Edits to a nanobody against a Chloroflexota YCII-related protein

The surface covered by the nanobody (VHH) comprised a loop, the helix following it and part of a neighbouring strand in a YCII-related domain-containing protein from a Chloroflexota bacterium. All structures, and every gain, loss or lack of change described here, were computed rather than measured.

Target sequence, possibly a single domain: MTTASDPVEAETNQYIYHFAPVRDGFDPESMTPQEVAAAEHHYAYLKAATERGQVLLAGRSLDGDGPALVIIEAESADAARGFMENDPFVAEGVMRASLHPFRAALVRAAD

Starting nanobody: DVQLQASGGGSVQAGGSLRLSCVASQNISDFLFLGWYRQVPGSQRERVALIYFKSTAYAGSVEGRFTISRDNAKNSIYLQMNNLKPEDSAVYYCRATGDDDYWGQGTQVTVSS

The predicted pose of the binder on its target:
């Protein structure tokens, strides 16, 4: 039998990216005006993307030391990289970001 | 729905001080951004001061003269404005951003030479 009867399951199109600051001495308790402005633009960018279903989860650690991350759905790694590079945190030069293919292994039921 | 009520504006001579207040209809601890903006007729609103997480940030033109603060128990955001200049004359708006974006109605500040 040379033909599988089931289609190959579609590869996940989920990606995660996370941030590290560009500025030496970055302090979430003492951000520059440019850093705060980028944070405002970044929030608006992610809020719009969440409303259209492209961002699956975005969050940050509340202690200022832990990770901040964004989980997205994209058609390809190139599309995901484009989304990440257009994020105002990255585009405005405040944060570096690293992109990785991702699979949400467990998610509790949405309300 | 969240309502923001701004007050404390008025007329003052250059070098004087004013304190703006903004009272929210719900807990201000629910918001990601809290801030003060100002607008001169014919121009876009400009950010004056912002609280984000544990940080505050100020426009360069007001740094050292203005102080934003919050009082969570009173659901209030304040802008203390010292050493006022004629260039500070504008309508000042408070803003709170969380799952949605809310603006106060504005309060006029007029600084005369």
């Amino acid at each position: 039998m040379t033909t599988a009867s089931d289609p190959v399951e579609a590869e996940t199109n989920q990606y995660i990216y996370h941030f590290a600051p560009v500025r030496d001495g970055f302090d979430p308790e003492s951000m520059t005006p440019q850093e705060v402005a980028a944070a405002e633009h970044h929030y608006a960018y992610l809020k719009a993307a969440t409303e259209r279903g492209q961002v699956l989860l975005a969050g940050r650690s509340l202690d200022g030391d832990g990770p901040a991350l964004v989980i997205i759905e994209a058609e390809s790694a190139d599309a995901a990289r484009g989304f990440m590079e257009n994020d105002p945190f990255v585009a405005e030069g405040v944060m570096r970001a690293s992109l990785h293919p991702f699979r949400a292994a467990l998610v509790r039921a949405a309300d | 729905d969240v309502q923001l009520q701004a007050s404390g504006g008025g007329s003052v001579q250059a070098g004087g001080s004013l304190r703006l207040s903004c009272v929210a209809s719900q807990n201000i601890s629910d918001f990601l951004f809290l801030g003060w903006y100002r607008q001169v007729p014919g121009s876009q609103r400009e950010r004056v001061a912002l609280i984000y997480f544990k940080s505050t940030a100020y426009a360069g033109s007001v740094e050292g003269r203005f102080t934003i603060s919050r009082d969570n128990a009173k659901n209030s955001i304040y802008l203390q404005m010292n050493n006022l200049k004629p260039e500070d004359s504008a309508v000042y708006y408070c803003r709170a951003t969380g799952d949605d974006d809310y603006w106060g109605q504005g309060t006029q500040v007029t600084v005369s030479s």

Residues were numbered sequentially along each chain, without an antibody numbering scheme. All edits were in the binder. Each mutant was built from and compared with the parent sequence, meaning the best design up to that point.

(1) F33->K in CDR1 ranked lower than the starting design. F33 had rested against A39, E40 and Y43 of the target helix, and the mutant could not be placed reliably. A flexible, charged lysine was probably a poor substitute for the flat, nonpolar ring.

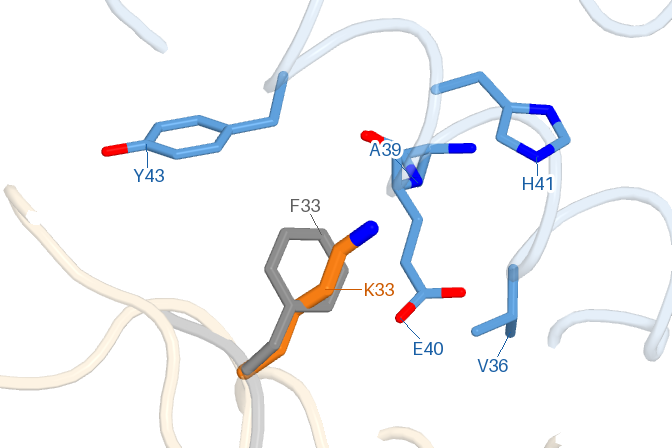
F33->K laid onto the parent's pose near target A39, E40 and Y43, with old side chains gray, new ones orange and target residues blue in all close-ups. Dashes in these pictures mark polar contacts in a single prediction; the discussion ignores those that don't recur across predictions.

(2) S55->N in CDR2 was predicted to be tolerated, without improving on the parent sequence. Like serine, asparagine hydrogen-bonded to the target's P28 backbone and touched M31, and it added a bond to the M31 backbone and contact with V36. Binder A57 reached target P33, but binder F53 left P28, so gains and losses may have cancelled.

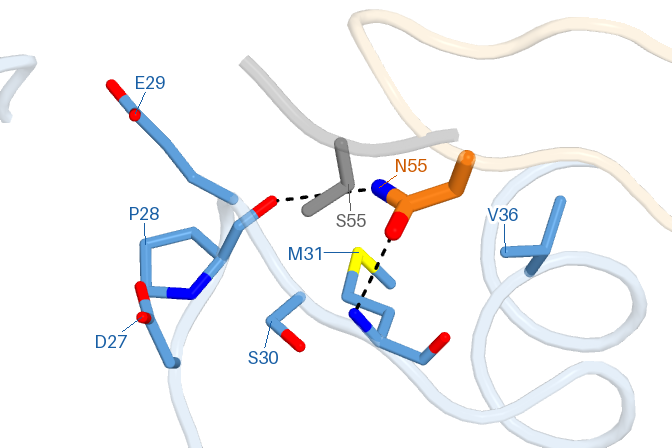
S55->N beside target P28, M31 and V36.

(3) With K54->Y in CDR2, the modelled interface deteriorated. K54 had lain against E29 in the target loop and formed a salt bridge with it. No dependable pose emerged for tyrosine, whose uncharged, rigid ring may have suited this acidic spot less well.

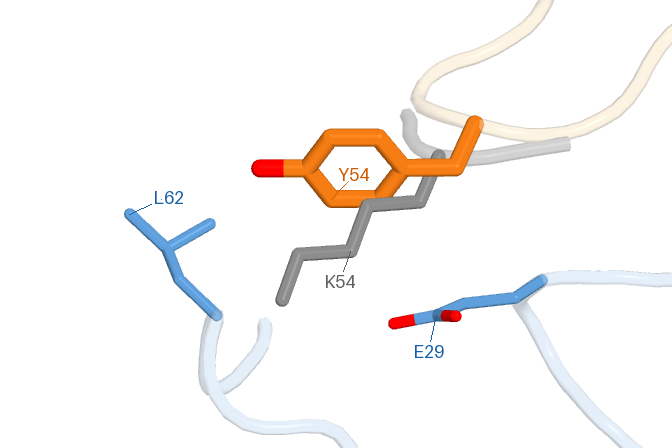
K54->Y near target E29 and L62.

(4) A57->L in CDR2 and D99->I in CDR3 together left the ranking essentially unchanged. Alanine had touched only target V36, whereas leucine also reached P33 and A37. Isoleucine kept the hydrogen bond to target K47, which used the binder's backbone. The pair alone could not show whether each edit was neutral or the two offset each other.

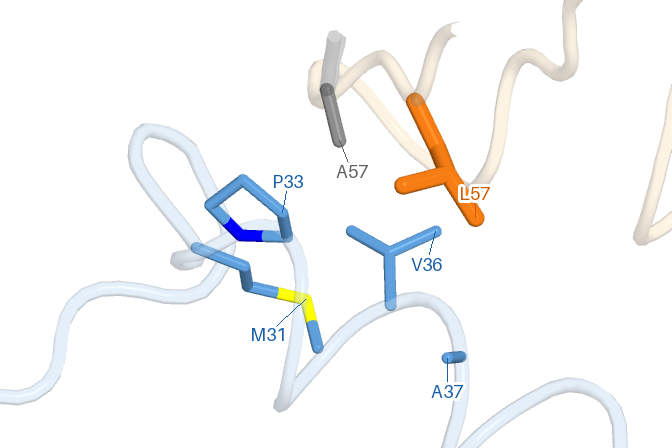
A57->L among target P33, V36 and A37.

(5) The combined predicted effect of Y52->F and F53->Y in CDR2 was neutral. F52 retained the tyrosine's contacts with target M31 and A39, suggesting that the hydroxyl was dispensable here. F53 had touched target P28, R60, L62 and G64, while Y53 kept only R60, at little apparent cost.

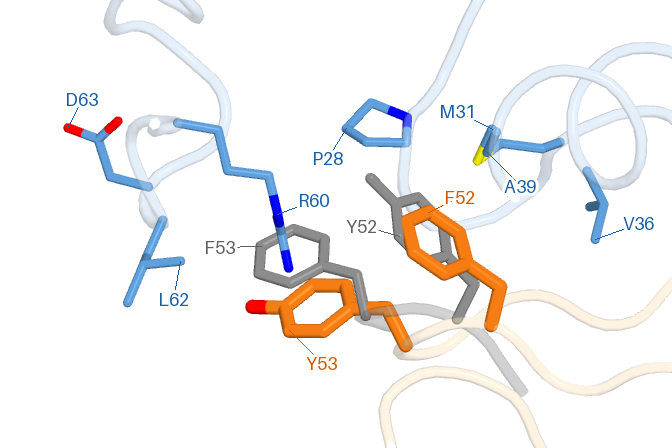
Y52->F and F53->Y with target P28, M31, A39, R60 and L62.

(6) Predicted binding was weaker with Y52->I. The aromatic ring had lain against target M31 and A39, and its replacement left the pose uncertain. Since phenylalanine had been accommodated, the shorter, branched isoleucine probably lacked the necessary reach or flat shape.

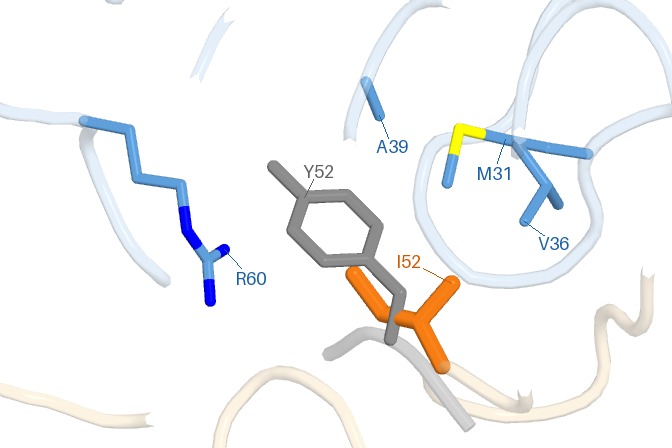
Y52->I near target M31, V36 and A39.

(7) A57->L alone was predicted to be advantageous and was carried into the parent sequence. Leucine again extended the contact from target V36 to P33 and A37, plausibly burying more of the nonpolar start of the helix, although binder G98 lost its backbone hydrogen bond to target Y43. The result implied that D99->I had masked this benefit in mutant 4.

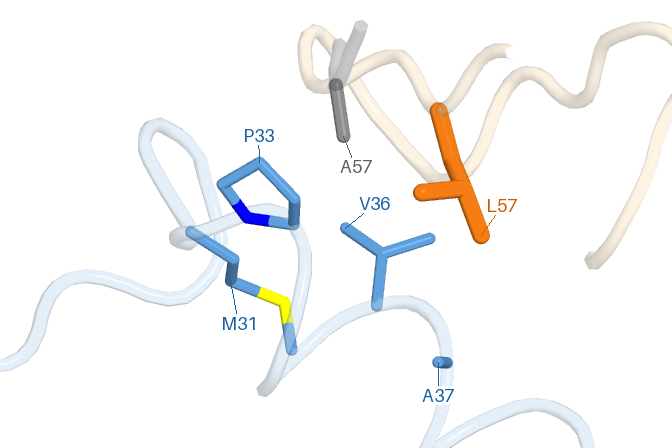
A57->L against target M31, P33, V36 and A37.

(8) T97->G in CDR3 ranked far lower than the new parent sequence. Threonine had leaned on target Y43, and the mutant had no well-defined pose. Losing that contact or loosening the loop may have been responsible, at least in this sequence background.

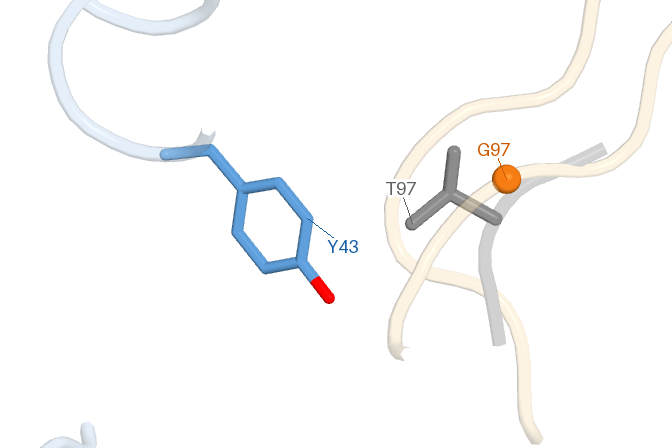
T97->G beside target Y43.

(9) Y52->D was predicted to be highly damaging. In this parent, Y52 touched target M31 and A39 and also hydrogen-bonded to R60. The aspartate mutant could not be positioned with confidence, consistent with a short, charged side chain failing to replace a ring on a largely nonpolar patch.

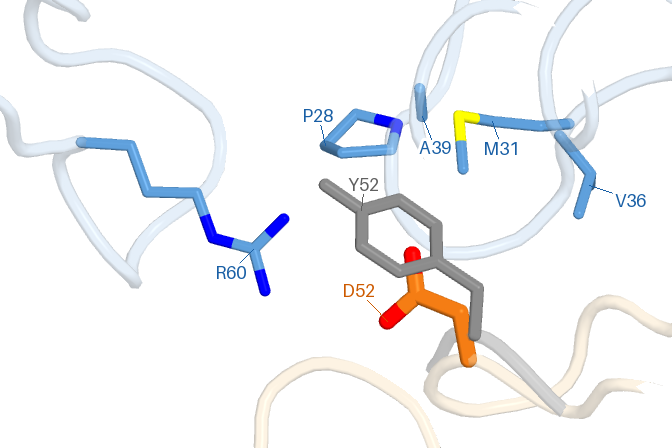
Y52->D near target M31, A39 and R60.

(10) The predicted effect of F33->Y was strongly negative. No reliable pose remained, although only a hydroxyl had been added to the ring that contacted target A39, E40 and Y43. Together with the lysine result, this suggested a close-fitting site with little tolerance for a polar tip.

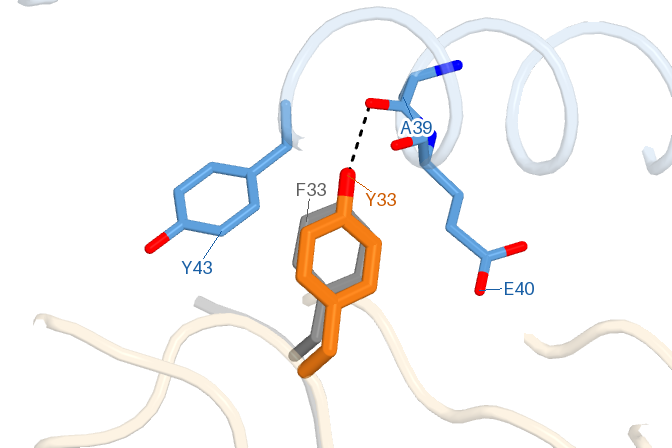
F33->Y with target A39, E40 and Y43.

(11) With S55->T in CDR2 and T97->G in CDR3, the modelled interface improved greatly, and both edits entered the parent sequence. T55 kept the serine's contact and backbone hydrogen bond with target M31 and, probably through its extra methyl group, reached P33 and V36. G97 made no persistent contact. Binder Y52 moved from target A39 to V36, F53 left P28, K54 exchanged its E29 salt bridge for a backbone-to-backbone hydrogen bond, and D99 gained a salt bridge with R60. The contrast with mutant 8 pointed to T55, but it was never tested alone, so the gain may have required both edits.

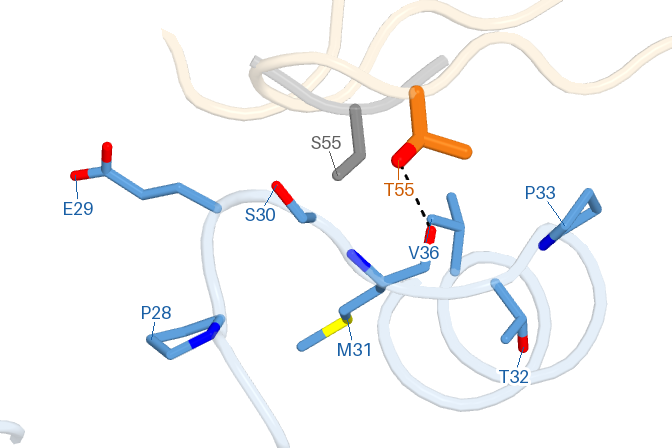
S55->T beside target M31, P33 and V36.

(12) F53->K in CDR2 ranked about level with the parent sequence, which was retained. Phenylalanine now lay against target E29, and lysine preserved that contact while adding a salt bridge. Binder K54, however, lost its backbone hydrogen bond to E29, so one polar interaction may simply have replaced another.

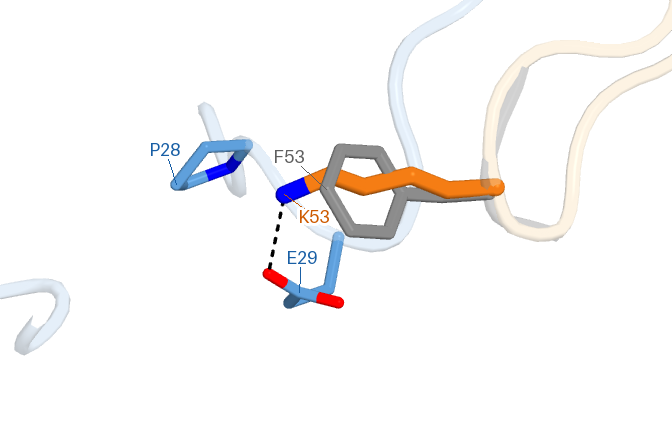
F53->K near target P28 and E29.

(13) R95->Q in CDR3 made predicted binding much weaker. Arginine had formed a salt bridge with target E40, whereas the shorter, neutral glutamine held no lasting contact. The pose shifted: binder Y37 and L50 also lost E40, Y52 regained A39, and F53 moved from E29 to P28 and R60. The charge pair therefore appeared to anchor the surrounding interface.

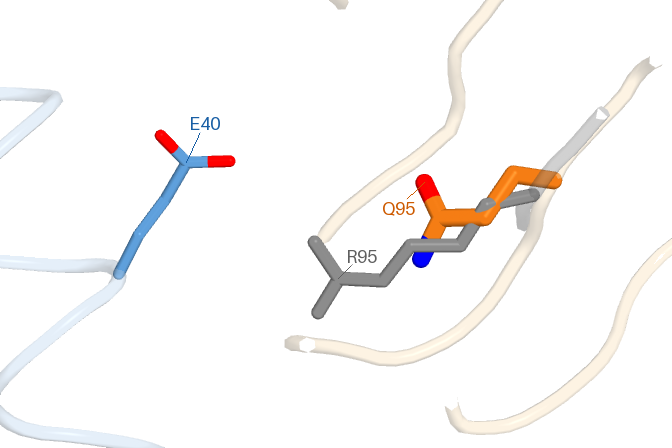
R95->Q opposite target E40.

(14) L32->I in CDR1 with K54->G in CDR2 caused a marked deterioration of the modelled interface. L32 had contacted target Y43, and K54 had bonded to E29 through the backbone; the mutant's placement was unresolved. Altered branching at 32 or greater flexibility at 54 could have contributed, but neither edit was isolated.

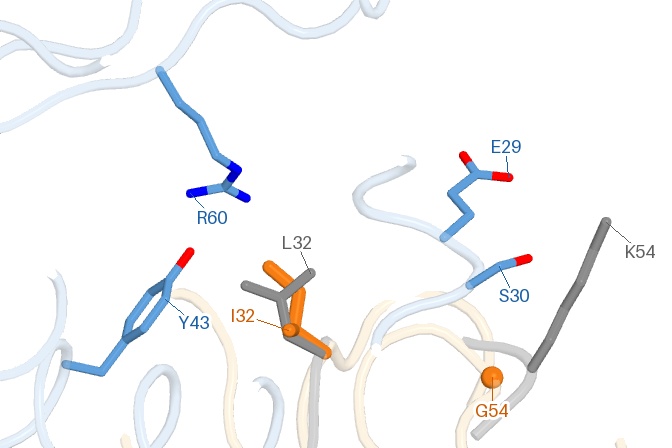
L32->I and K54->G laid onto the parent's pose near target Y43 and E29.

(15) G98->E in CDR3 was predicted to be severely damaging. The glycine backbone had hydrogen-bonded to target K47, and the mutant yielded no trustworthy pose despite offering that lysine an opposite charge. The loop may have needed glycine's small size or unusual backbone freedom.

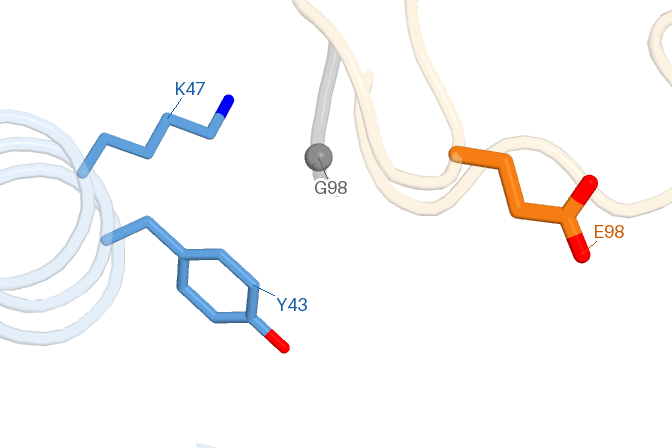
G98->E laid onto the parent's pose near target Y43 and K47.

(16) D99->V in CDR3 ranked lower. Valine could not maintain the salt bridge with target R60 and instead made a backbone hydrogen bond to K47, while binder D101 lost its own salt bridge with K47. An acidic side chain seemed to suit this basic region better than a nonpolar one.

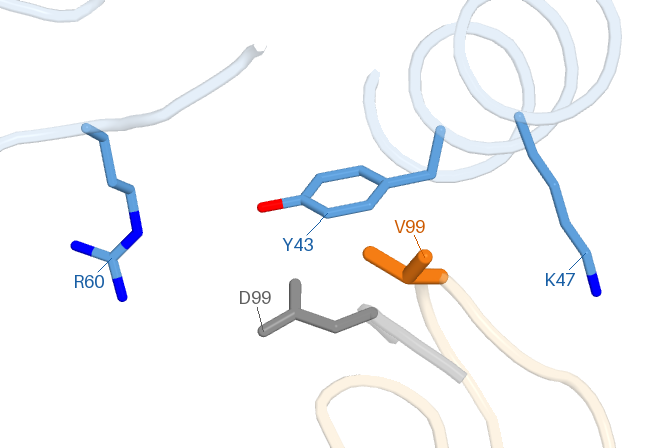
D99->V with target Y43, K47 and R60.

(17) For D101->N in CDR3, the predicted effect was negative. Aspartate had paired with target K47, but the similarly sized, neutral asparagine only grazed it, implicating the lost charge. Binder D100 took over the salt bridge, apparently without fully compensating.

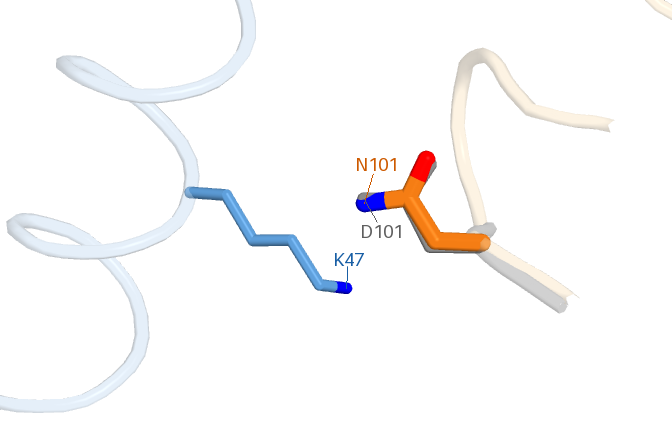
D101->N beside target K47.

(18) Predicted binding was far weaker with G98->Y. The backbone hydrogen bond at 98 switched from target K47 to Y43, which the D99 backbone also engaged. Binder L32 lost contact with Y43, T55 with P33, and D99 with R60. As with glutamate, adding a side chain here probably distorted the loop.

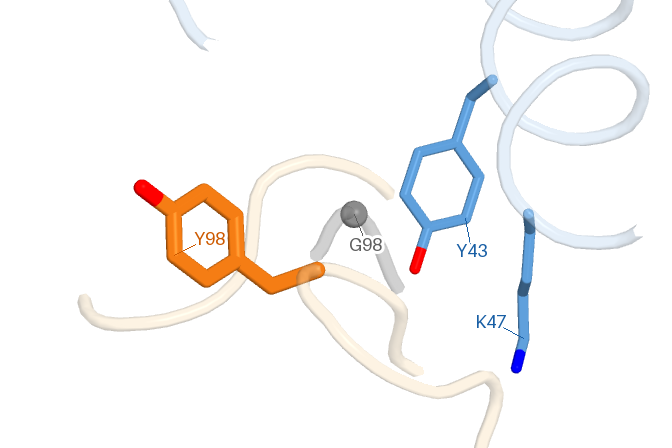
G98->Y near target Y43 and K47.

(19) L57->R in CDR2 with D99->S in CDR3 ranked much lower. L57 had covered target P33 and A37, and D99 had paired with R60; no convincing pose was found for the mutant. Placing a charge on the nonpolar patch and removing a salt bridge were both plausible causes, and their shares could not be separated.

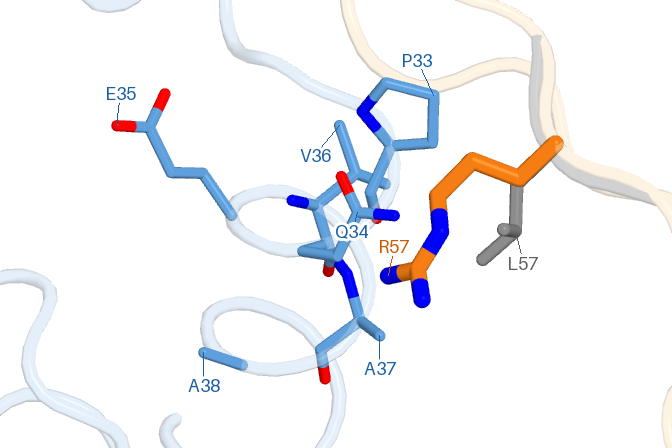
L57->R laid onto the parent's pose near target P33, V36 and A37.

The best design overall was mutant 11, carrying S55->T, A57->L and T97->G. It ranked far above the starting nanobody, although confidence in its predicted interface was only moderate.

Final nanobody: DVQLQASGGGSVQAGGSLRLSCVASQNISDFLFLGWYRQVPGSQRERVALIYFKTTLYAGSVEGRFTISRDNAKNSIYLQMNNLKPEDSAVYYCRAGGDDDYWGQGTQVTVSS

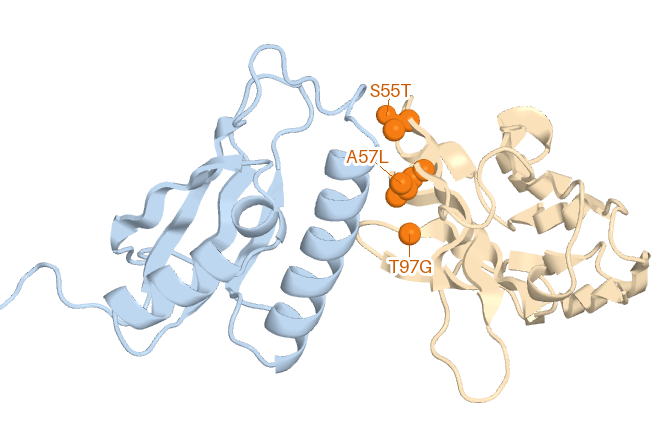
The whole final complex, with the target pale blue, the binder pale orange and side chains that differ from the start as orange spheres.

Overall, the predictions favored a binder that held target E40 with arginine at 95, supported by L50 and the unedited framework residues Y37 and R47, and that covered the adjoining helix face with F33 and L32. The nonpolar patch of target M31, P33, V36 and A37 was best served by an aromatic ring at 52, leucine at 57 and threonine at 55, the last tested only with glycine at 97. Target R60 and K47 favored aspartates at binder 99 and 101, alongside glycine at 98. Binder 53 was comparatively permissive, while lysine remained the preferred residue at 54. The changes to avoid, on these predictions, were polar groups at 33, loss of the ring at 52, a bulky or charged side chain at 98, glycine at 97 without T55, and removal of the charges at 95, 99 or 101.